# Nanobody variants against L-carnitine dehydrogenase

Target, L-carnitine dehydrogenase from Alphaproteobacteria (possibly a single domain): MNDALFQSAFRVLPDWVDYNGHMGDFAYGIAFSRSVTALMEEIGLGEAYRAENQATLYTLEMRIGYQRECHEGDAFTVATRVLAVDAKRMHLYQEMLDESGERLAWCEQVLLHVARKSGKPKAAPFPPVAAAHLQEMEMAQRDIPYPDWLNRRTGLG

Starting binder, a nanobody of 121 residues: EVQLVESGGGVVQPGGSLRLSCAASGFTISEYNMYWYRQAAGIERELIASINTSGVPYYVKSVKGRFTISRDNSENTMYLQMNSLRAEDTGLYYCATLMSRRGRKPKEMHWGQGTLVTVSS

Folding the sequences together gives this model.
Amino acid sequence: MNDALFQSAFRVLPDWVDYNGHMGDFAYGIAFSRSVTALMEEIGLGEAYRAENQATLYTLEMRIGYQRECHEGDAFTVATRVLAVDAKRMHLYQEMLDESGERLAWCEQVLLHVARKSGKPKAAPFPPVAAAHLQEMEMAQRDIPYPDWLNRRTGLG
Amino acid sequence: EVQLVESGGGVVQPGGSLRLSCAASGFTISEYNMYWYRQAAGIERELIASINTSGVPYYVKSVKGRFTISRDNSENTMYLQMNSLRAEDTGLYYCATLMSRRGRKPKEMHWGQGTLVTVSS
């Protein structure tokens, strides 16, 4: 169900467009990244947690596919799905959808939880609250259909 | 008041078995996803198993095939059957659940006190 997916709402900002008023390819990345920041607040990896624990998510891989242009002031949502999670990493698939539900773009991300230990950043297991949330999302979303082309492995070649 | 009380921990030799219990009060166990975490000395707690409201279990790779999570809704109690125990299974075992406190986000983890499992020869 779409209720199992995490959703964030946006409008195309003036600073996100080129001189023709088309959303620039960099701005799609900003929207996808801001959606992850919003998810982090939902699952216990928010700003308070990050500051207190000297922790964050490092993006290890990001793939973006651009399908339709959009313009300044257009409303859209980003739907975020957890494809997989392990002790330290999450694999996300995101779709940017216009008001009619048509896909404007998609993103696949691999993110690593990192905490500083003795001033040095290191991969670390998710804190319990976040681990439970991510496992819940992955299980709840497991049977939701998704595009056939996601059956191709995303990975480091 | 939400309370979770673990029991069943003890000392066992490698290859042995233990059954842990988590008695819940202050809520109905079948209405929430329930979790087992373990904490070895000097390490953060790690999720090892869960059971959702539909009774579907999940296990991390290191325990899959050796551990079985279950629950008895009439006794409001969750269990963890641990077989083929190894030295690396030594640690403090916690049951837990995620709940919203008055609709606040993020949900908060509610923990039991833990029960100690020691696997040694």

The site was mostly helical. Target residues Pro128, Val129, Ala132 and Met139 offered nonpolar surface among the polar His133, Gln135 and Glu136, with Arg142 and Asp143 further along the chain. A second segment ran from the acidic Glu41 and Glu42 to Gly44. The nanobody met the site with its three variable loops (CDR1, CDR2 and CDR3) and several framework residues.

Numbering is sequential along each chain and follows no antibody scheme. All structures were computed, and every effect came from comparing predicted interfaces rather than from measurement. Each design was built on the current lead, the best variant up to that point.

## CDR3 and the surface around Ala132

Design 1 combined Y35K and K107H, which were predicted to be strongly detrimental to binding relative to the starting nanobody. Tyr35 in CDR1 had rested on target Ala132, and Lys107 in CDR3 against target His133. The variant could not be placed reliably, so its contacts were unknown. A charged lysine may have suited the alanine's methyl group poorly, but neither change was tested alone.

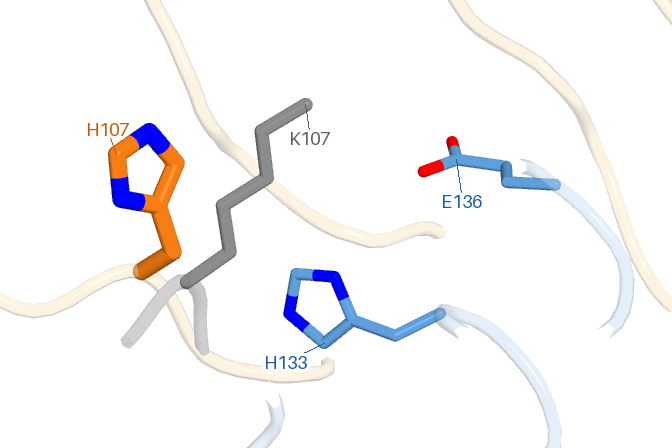
K107H near target His133 and Glu136, with the variant laid onto the earlier pose and the old side chain in gray, the new one in orange and target residues in blue. Throughout, dashed lines are the polar contacts of just the one model drawn; the text counts only contacts that most of the models share.

For design 2, S100R, the predicted effect on binding was highly favorable. Ser100 in CDR3 had made no consistent contact, whereas arginine formed a salt bridge with target Glu42. Binder Lys105 gave up its own bridge to that glutamate, and binder Pro106 gained contact with target Ile43. Arginine's reach and positive charge probably made it a good partner for this acidic segment. The design became the current lead.

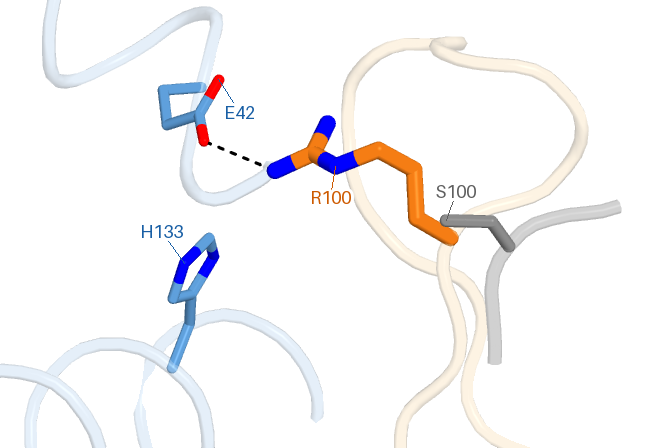
S100R with target Glu42 and His133.

Design 3 made the changes P106K and K107P, and its modelled hold on the target was much looser. In the current lead, CDR3 residue Pro106 lay against target Ile43 and Gly44, while Lys107 touched target His133 and paired with Glu136. No dependable binding arrangement emerged after the swap. Moving a proline shifts a restraint on the backbone, which may have reshaped the loop as well as removing those contacts.

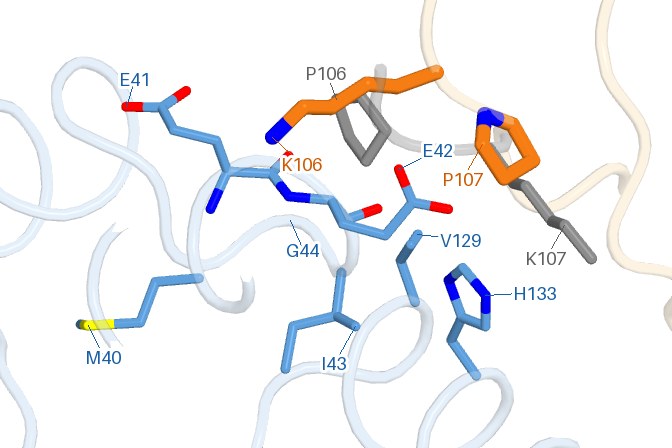
P106K and K107P laid onto the earlier pose, with target Met40 through Gly44, Val129 and His133.

In design 4, Y35W and M109F were together predicted to be neutral for binding. Trp35 kept the contact with target Ala132 and added Glu136. In CDR3, Phe109 covered target Pro128 and Val129 as methionine had, and also reached Ala132. However, framework residues Tyr37 and Trp111 lost contact with target Pro128, including the hydrogen bond from Tyr37 to its backbone. The larger rings seemed to trade one set of contacts for another, and neither was kept.

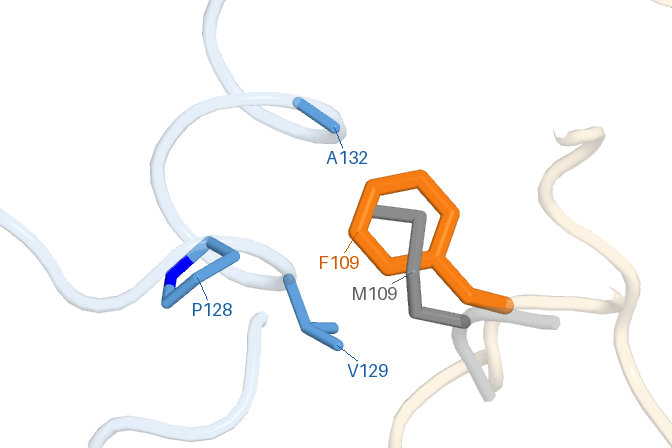
M109F with target Pro128, Val129 and Ala132.

The computed effect of design 5, Y58T with M109V, was highly unfavorable. Tyr58 in CDR2 had leaned on target Gln135, and binder Met109 on target Pro128 and Val129. Both replacements were shorter and branched near the backbone, so they may have fallen short of those surfaces. The variant's position on the target was too uncertain to confirm this.

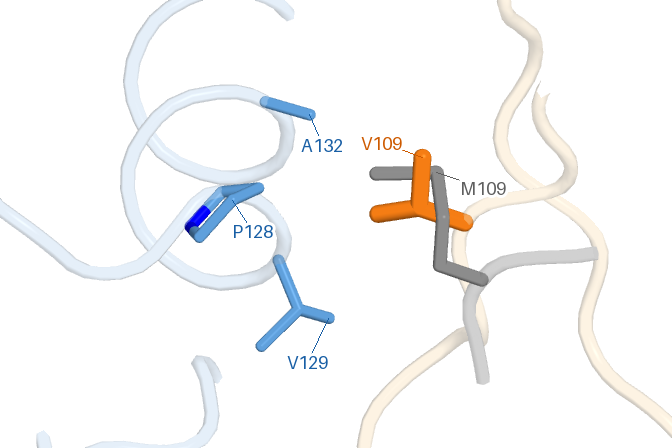
M109V with target Pro128, Val129 and Ala132.

With P106K and M109L, design 6 was expected to hold the target more loosely. Leu109 preserved methionine's contacts, while Lys106 exchanged proline's packing against target Ile43 and Gly44 for a hydrogen bond to the Glu41 backbone. Framework Leu47 gained contact with target Ala131, but the Arg100 salt bridge disappeared, as did a hydrogen bond from binder Asn33 to target Glu136. These contacts suggested that losing proline was the costlier change, without proving it.

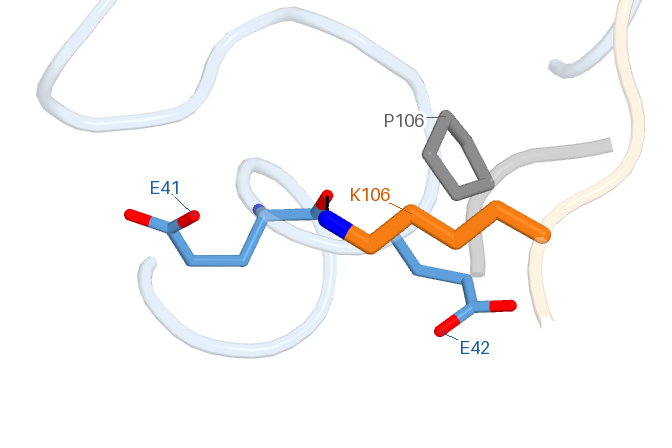
P106K with target Glu41 and Glu42, the old binder laid onto the new pose.

## CDR2 near Met139 and CDR3 near Pro128

Design 7 carried P57T alone, which was predicted to be detrimental relative to the current lead. Pro57 in CDR2 had only grazed target Met139, and Thr57 made a hydrogen bond through its backbone to target Arg142. Binder Leu47, Val56 and Pro106 also gained contacts with target Ala131, Arg142 and Val129, respectively. These additions did not explain the decline, and proline stayed.

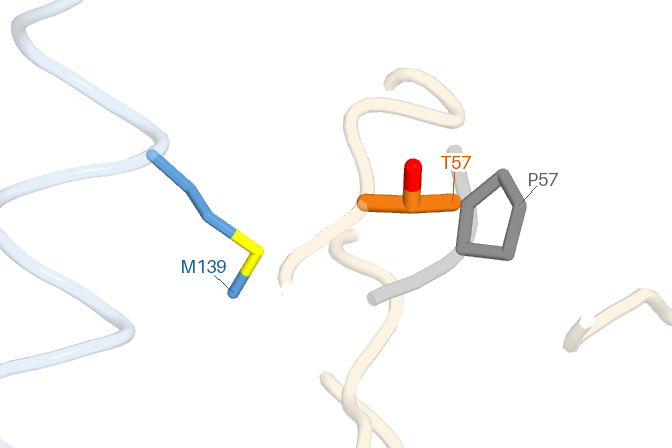
P57T beside target Met139.

For N52D and V56R in design 8, the predicted effect was favorable. In CDR2, Asp52 settled against target Met139, which asparagine had scarcely reached. Val56 had lain against that same methionine, whereas Arg56 donated a hydrogen bond to its backbone and formed a salt bridge with target Asp143. The new charge pair was a plausible reason for the gain, although this design did not separate the changes. Both passed into the current lead.

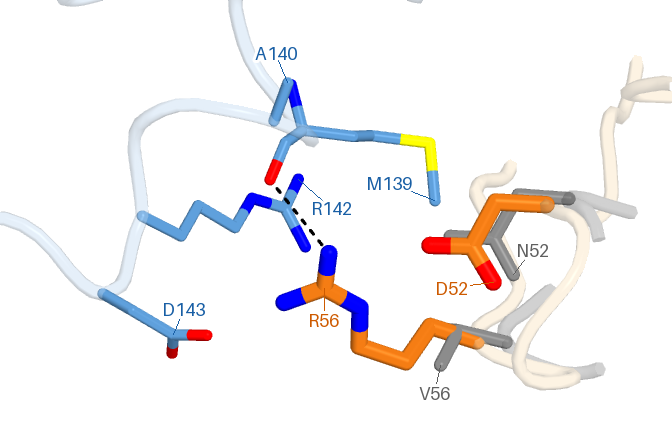
V56R and N52D with target Met139, Ala140, Arg142 and Asp143.

Design 9 introduced P57N and P106V, and the computed hold became much looser. The Asn57 backbone bonded to target Arg142, which proline had only brushed, while binder Tyr58 reached target Val85 and binder Leu47 reached target Ala131. Val106, however, lost proline's fit against target Ile43 and Gly44 and merely skimmed Glu42. Binder Arg100 lost its bridge to that glutamate and Lys105 its packing there, and binder Met109 left target Pro128. The disruption along CDR3 apparently outweighed the new contacts.

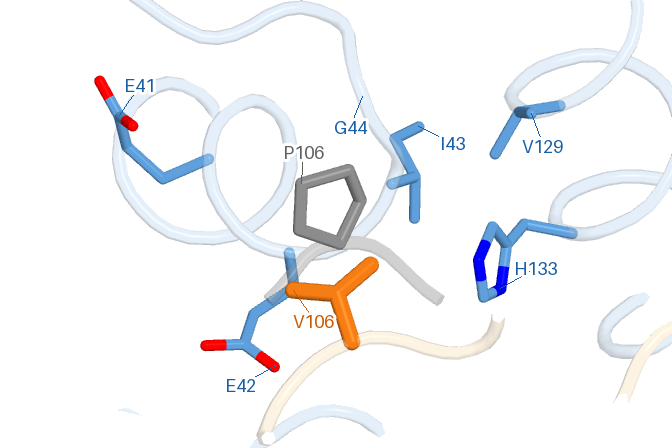
P106V with target Glu41 through Gly44, Val129 and His133.

The single change in design 10, M109Y, was predicted to be strongly detrimental. Methionine had fitted against target Pro128 and Val129, but the tyrosine variant had no well-defined placement. Because phenylalanine had been tolerated in design 4, a ring alone was an unlikely explanation. Tyrosine's hydroxyl may have been too bulky or polar for this patch, though the two designs also differed elsewhere.

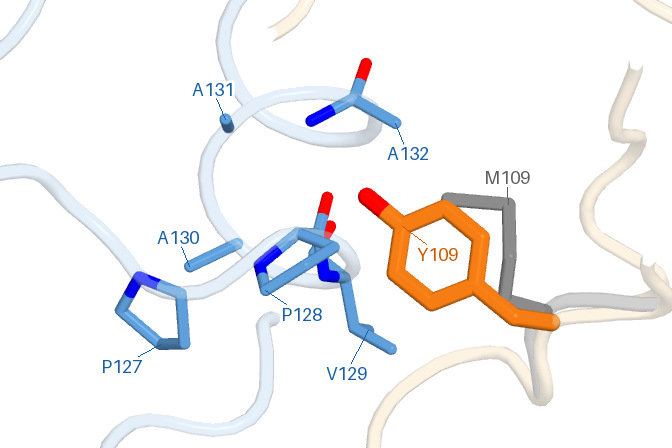
M109Y laid onto the earlier pose, with target Pro127 through Ala132.

Design 11 paired I29F with Y58I, and the modelled effect was favorable. Position 29 in CDR1 had no consistent target contact before or after. Ile58 kept tyrosine's contact with target Gln135 and added Met139, a reasonable partner for an aliphatic side chain. Binder Asn33 traded its hydrogen bond to target Glu136 for contact with Met139, Tyr35 bonded to the target's Ala132 backbone, and Leu47 met target Ala131. Binder Arg56 lost its bond to the Met139 backbone, and Met109 its contact with target Pro128. With so many shifts, neither change could be credited alone, and both entered the current lead.

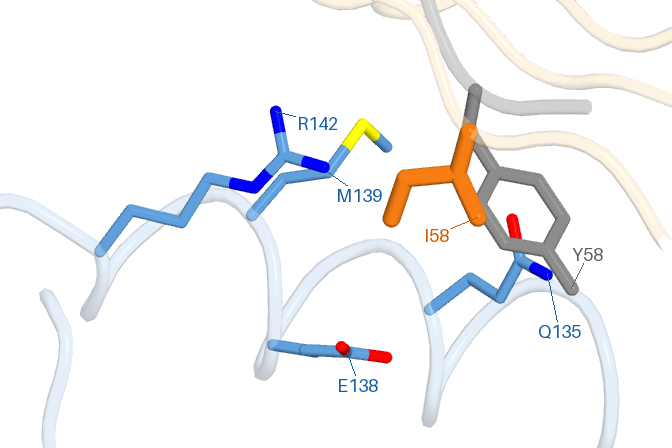
Y58I with target Gln135, Glu138, Met139 and Arg142.

Design 12 made the reversion R56V, and the predicted hold was looser. Valine packed against target Arg142 and removed the close approach of two positive charges. It also gave up the salt bridge to target Asp143, while binder Asp52 lost contact with target Met139. This isolated the value of Arg56 in the current lead, where its pairing with aspartate seemed worth the nearby repulsion. Arginine was retained.

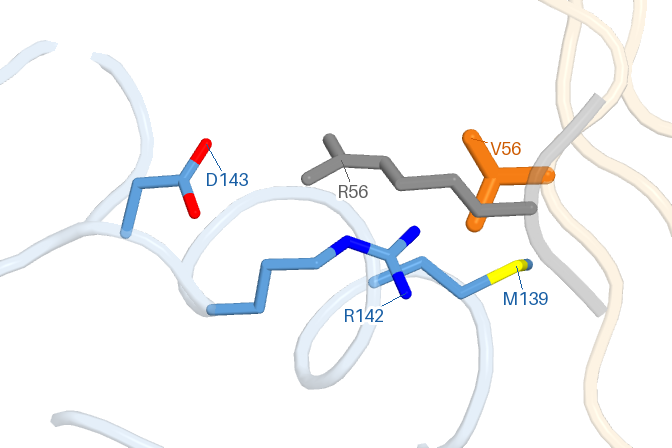
R56V with target Met139, Arg142 and Asp143.

## The Glu42 segment and the Glu136 helix

In design 13, D52S and P106A were expected to be strongly detrimental to binding. Binder Asp52 had touched target Met139, and binder Pro106 had covered target Ile43 and Gly44. With both made smaller, no trustworthy complex was obtained. Lost packing and a more flexible CDR3 were possible causes, consistent with the other designs that replaced Pro106.

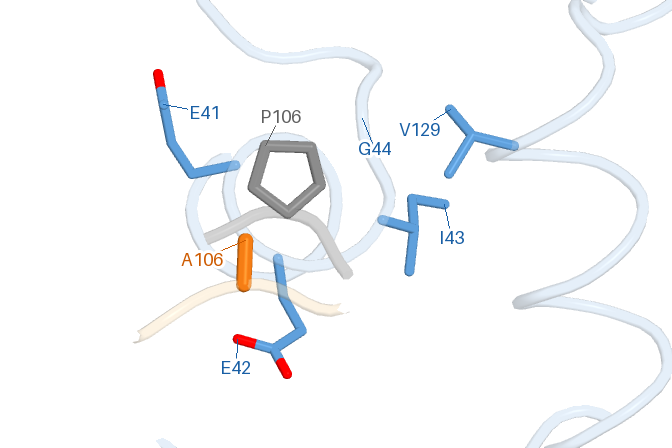
P106A with target Glu41 through Gly44 and Val129.

The predicted effect of K105Y and P106W in design 14 was highly unfavorable. Lys105 had lain along target Glu42, and Pro106 against target Ile43 and Gly44, but neither aromatic replacement found a lasting contact. The Arg100 salt bridge and the bond from binder Tyr35 to target Ala132 were also lost, although binder Met109 now touched that alanine. Added bulk seemed a poor substitute for the loop's shape and positive charge.

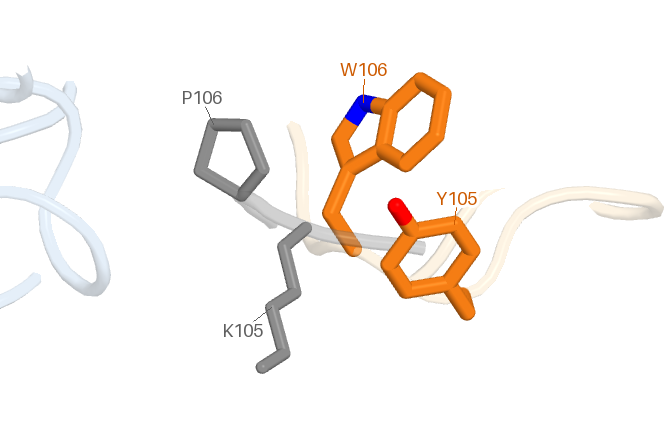
P106W and K105Y, with the old binder laid onto the new pose.

Design 15 carried Y35H and P57T, and its modelled hold was tighter. His35 stayed against target Ala132 but replaced tyrosine's bond to that backbone with packing and a hydrogen bond to target Glu136. Thr57 bonded through its backbone to target Arg142, where proline had made no stable contact. Binder Asn33 moved from target Met139 to Glu136, and binder Ser50 added packing against target Gln135. Binder Arg56 regained its bond to the Met139 backbone and no longer sat close to target Arg142. Since P57T alone had fared worse in design 7, histidine or the altered CDR2 surroundings may have made the difference. Both changes were kept.

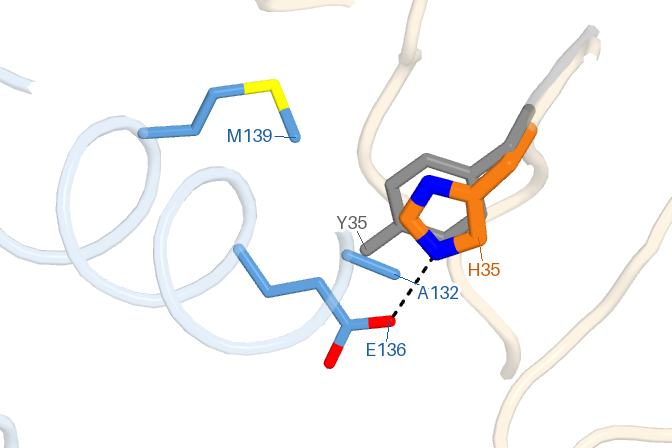
Y35H with target Ala132, Glu136 and Met139.

## The whole interface

Design 15 was the best overall, with a confidently modelled interface and far better predicted binding than the starting nanobody. It carried I29F, Y35H, N52D, V56R, P57T, Y58I and S100R.

Final sequence: EVQLVESGGGVVQPGGSLRLSCAASGFTFSEYNMHWYRQAAGIERELIASIDTSGRTIYVKSVKGRFTISRDNSENTMYLQMNSLRAEDTGLYYCATLMRRRGRKPKEMHWGQGTLVTVSS

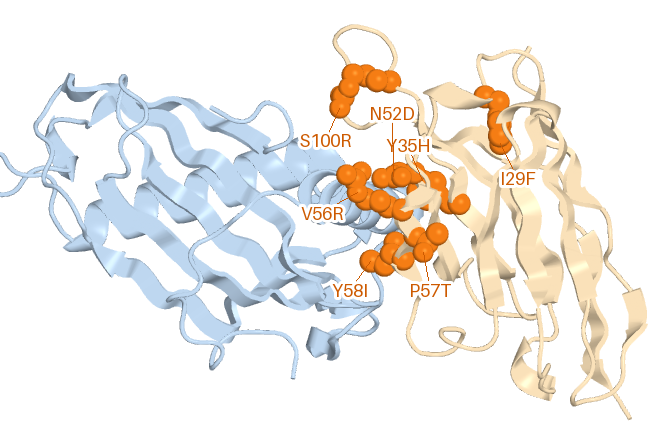
The final complex, with the target in pale blue, the binder in pale orange and side chains that differ from the start as orange spheres.

The predictions favored a binder with long, positive side chains facing the acidic edges of the site: Arg100 for target Glu42 and Arg56 for target Asp143. Each was supported by a single-change comparison. Between them, binder Leu98 and Met109 covered the surface from target Pro128 to His133, assisted at Pro128 by framework Tyr37 and Trp111. Binder His35 and Lys107 supplied polar partners for target Glu136, while Ile58 gave nonpolar packing against target Gln135 and Met139. The support for His35 and Ile58, as for Phe29, Asp52 and Thr57, came only from paired changes.

The predictions also favored keeping proline at binder position 106, against target Ile43 and Gly44. Every design that replaced it fared worse, although each included a second change. They argued against tyrosine at binder position 109 and, less directly, against lysine at 35 or shortening 58 and 109 together. Extra contacts did not reliably improve predicted binding, particularly when they came at the expense of the Arg100 salt bridge or the framework's contacts with target Pro128.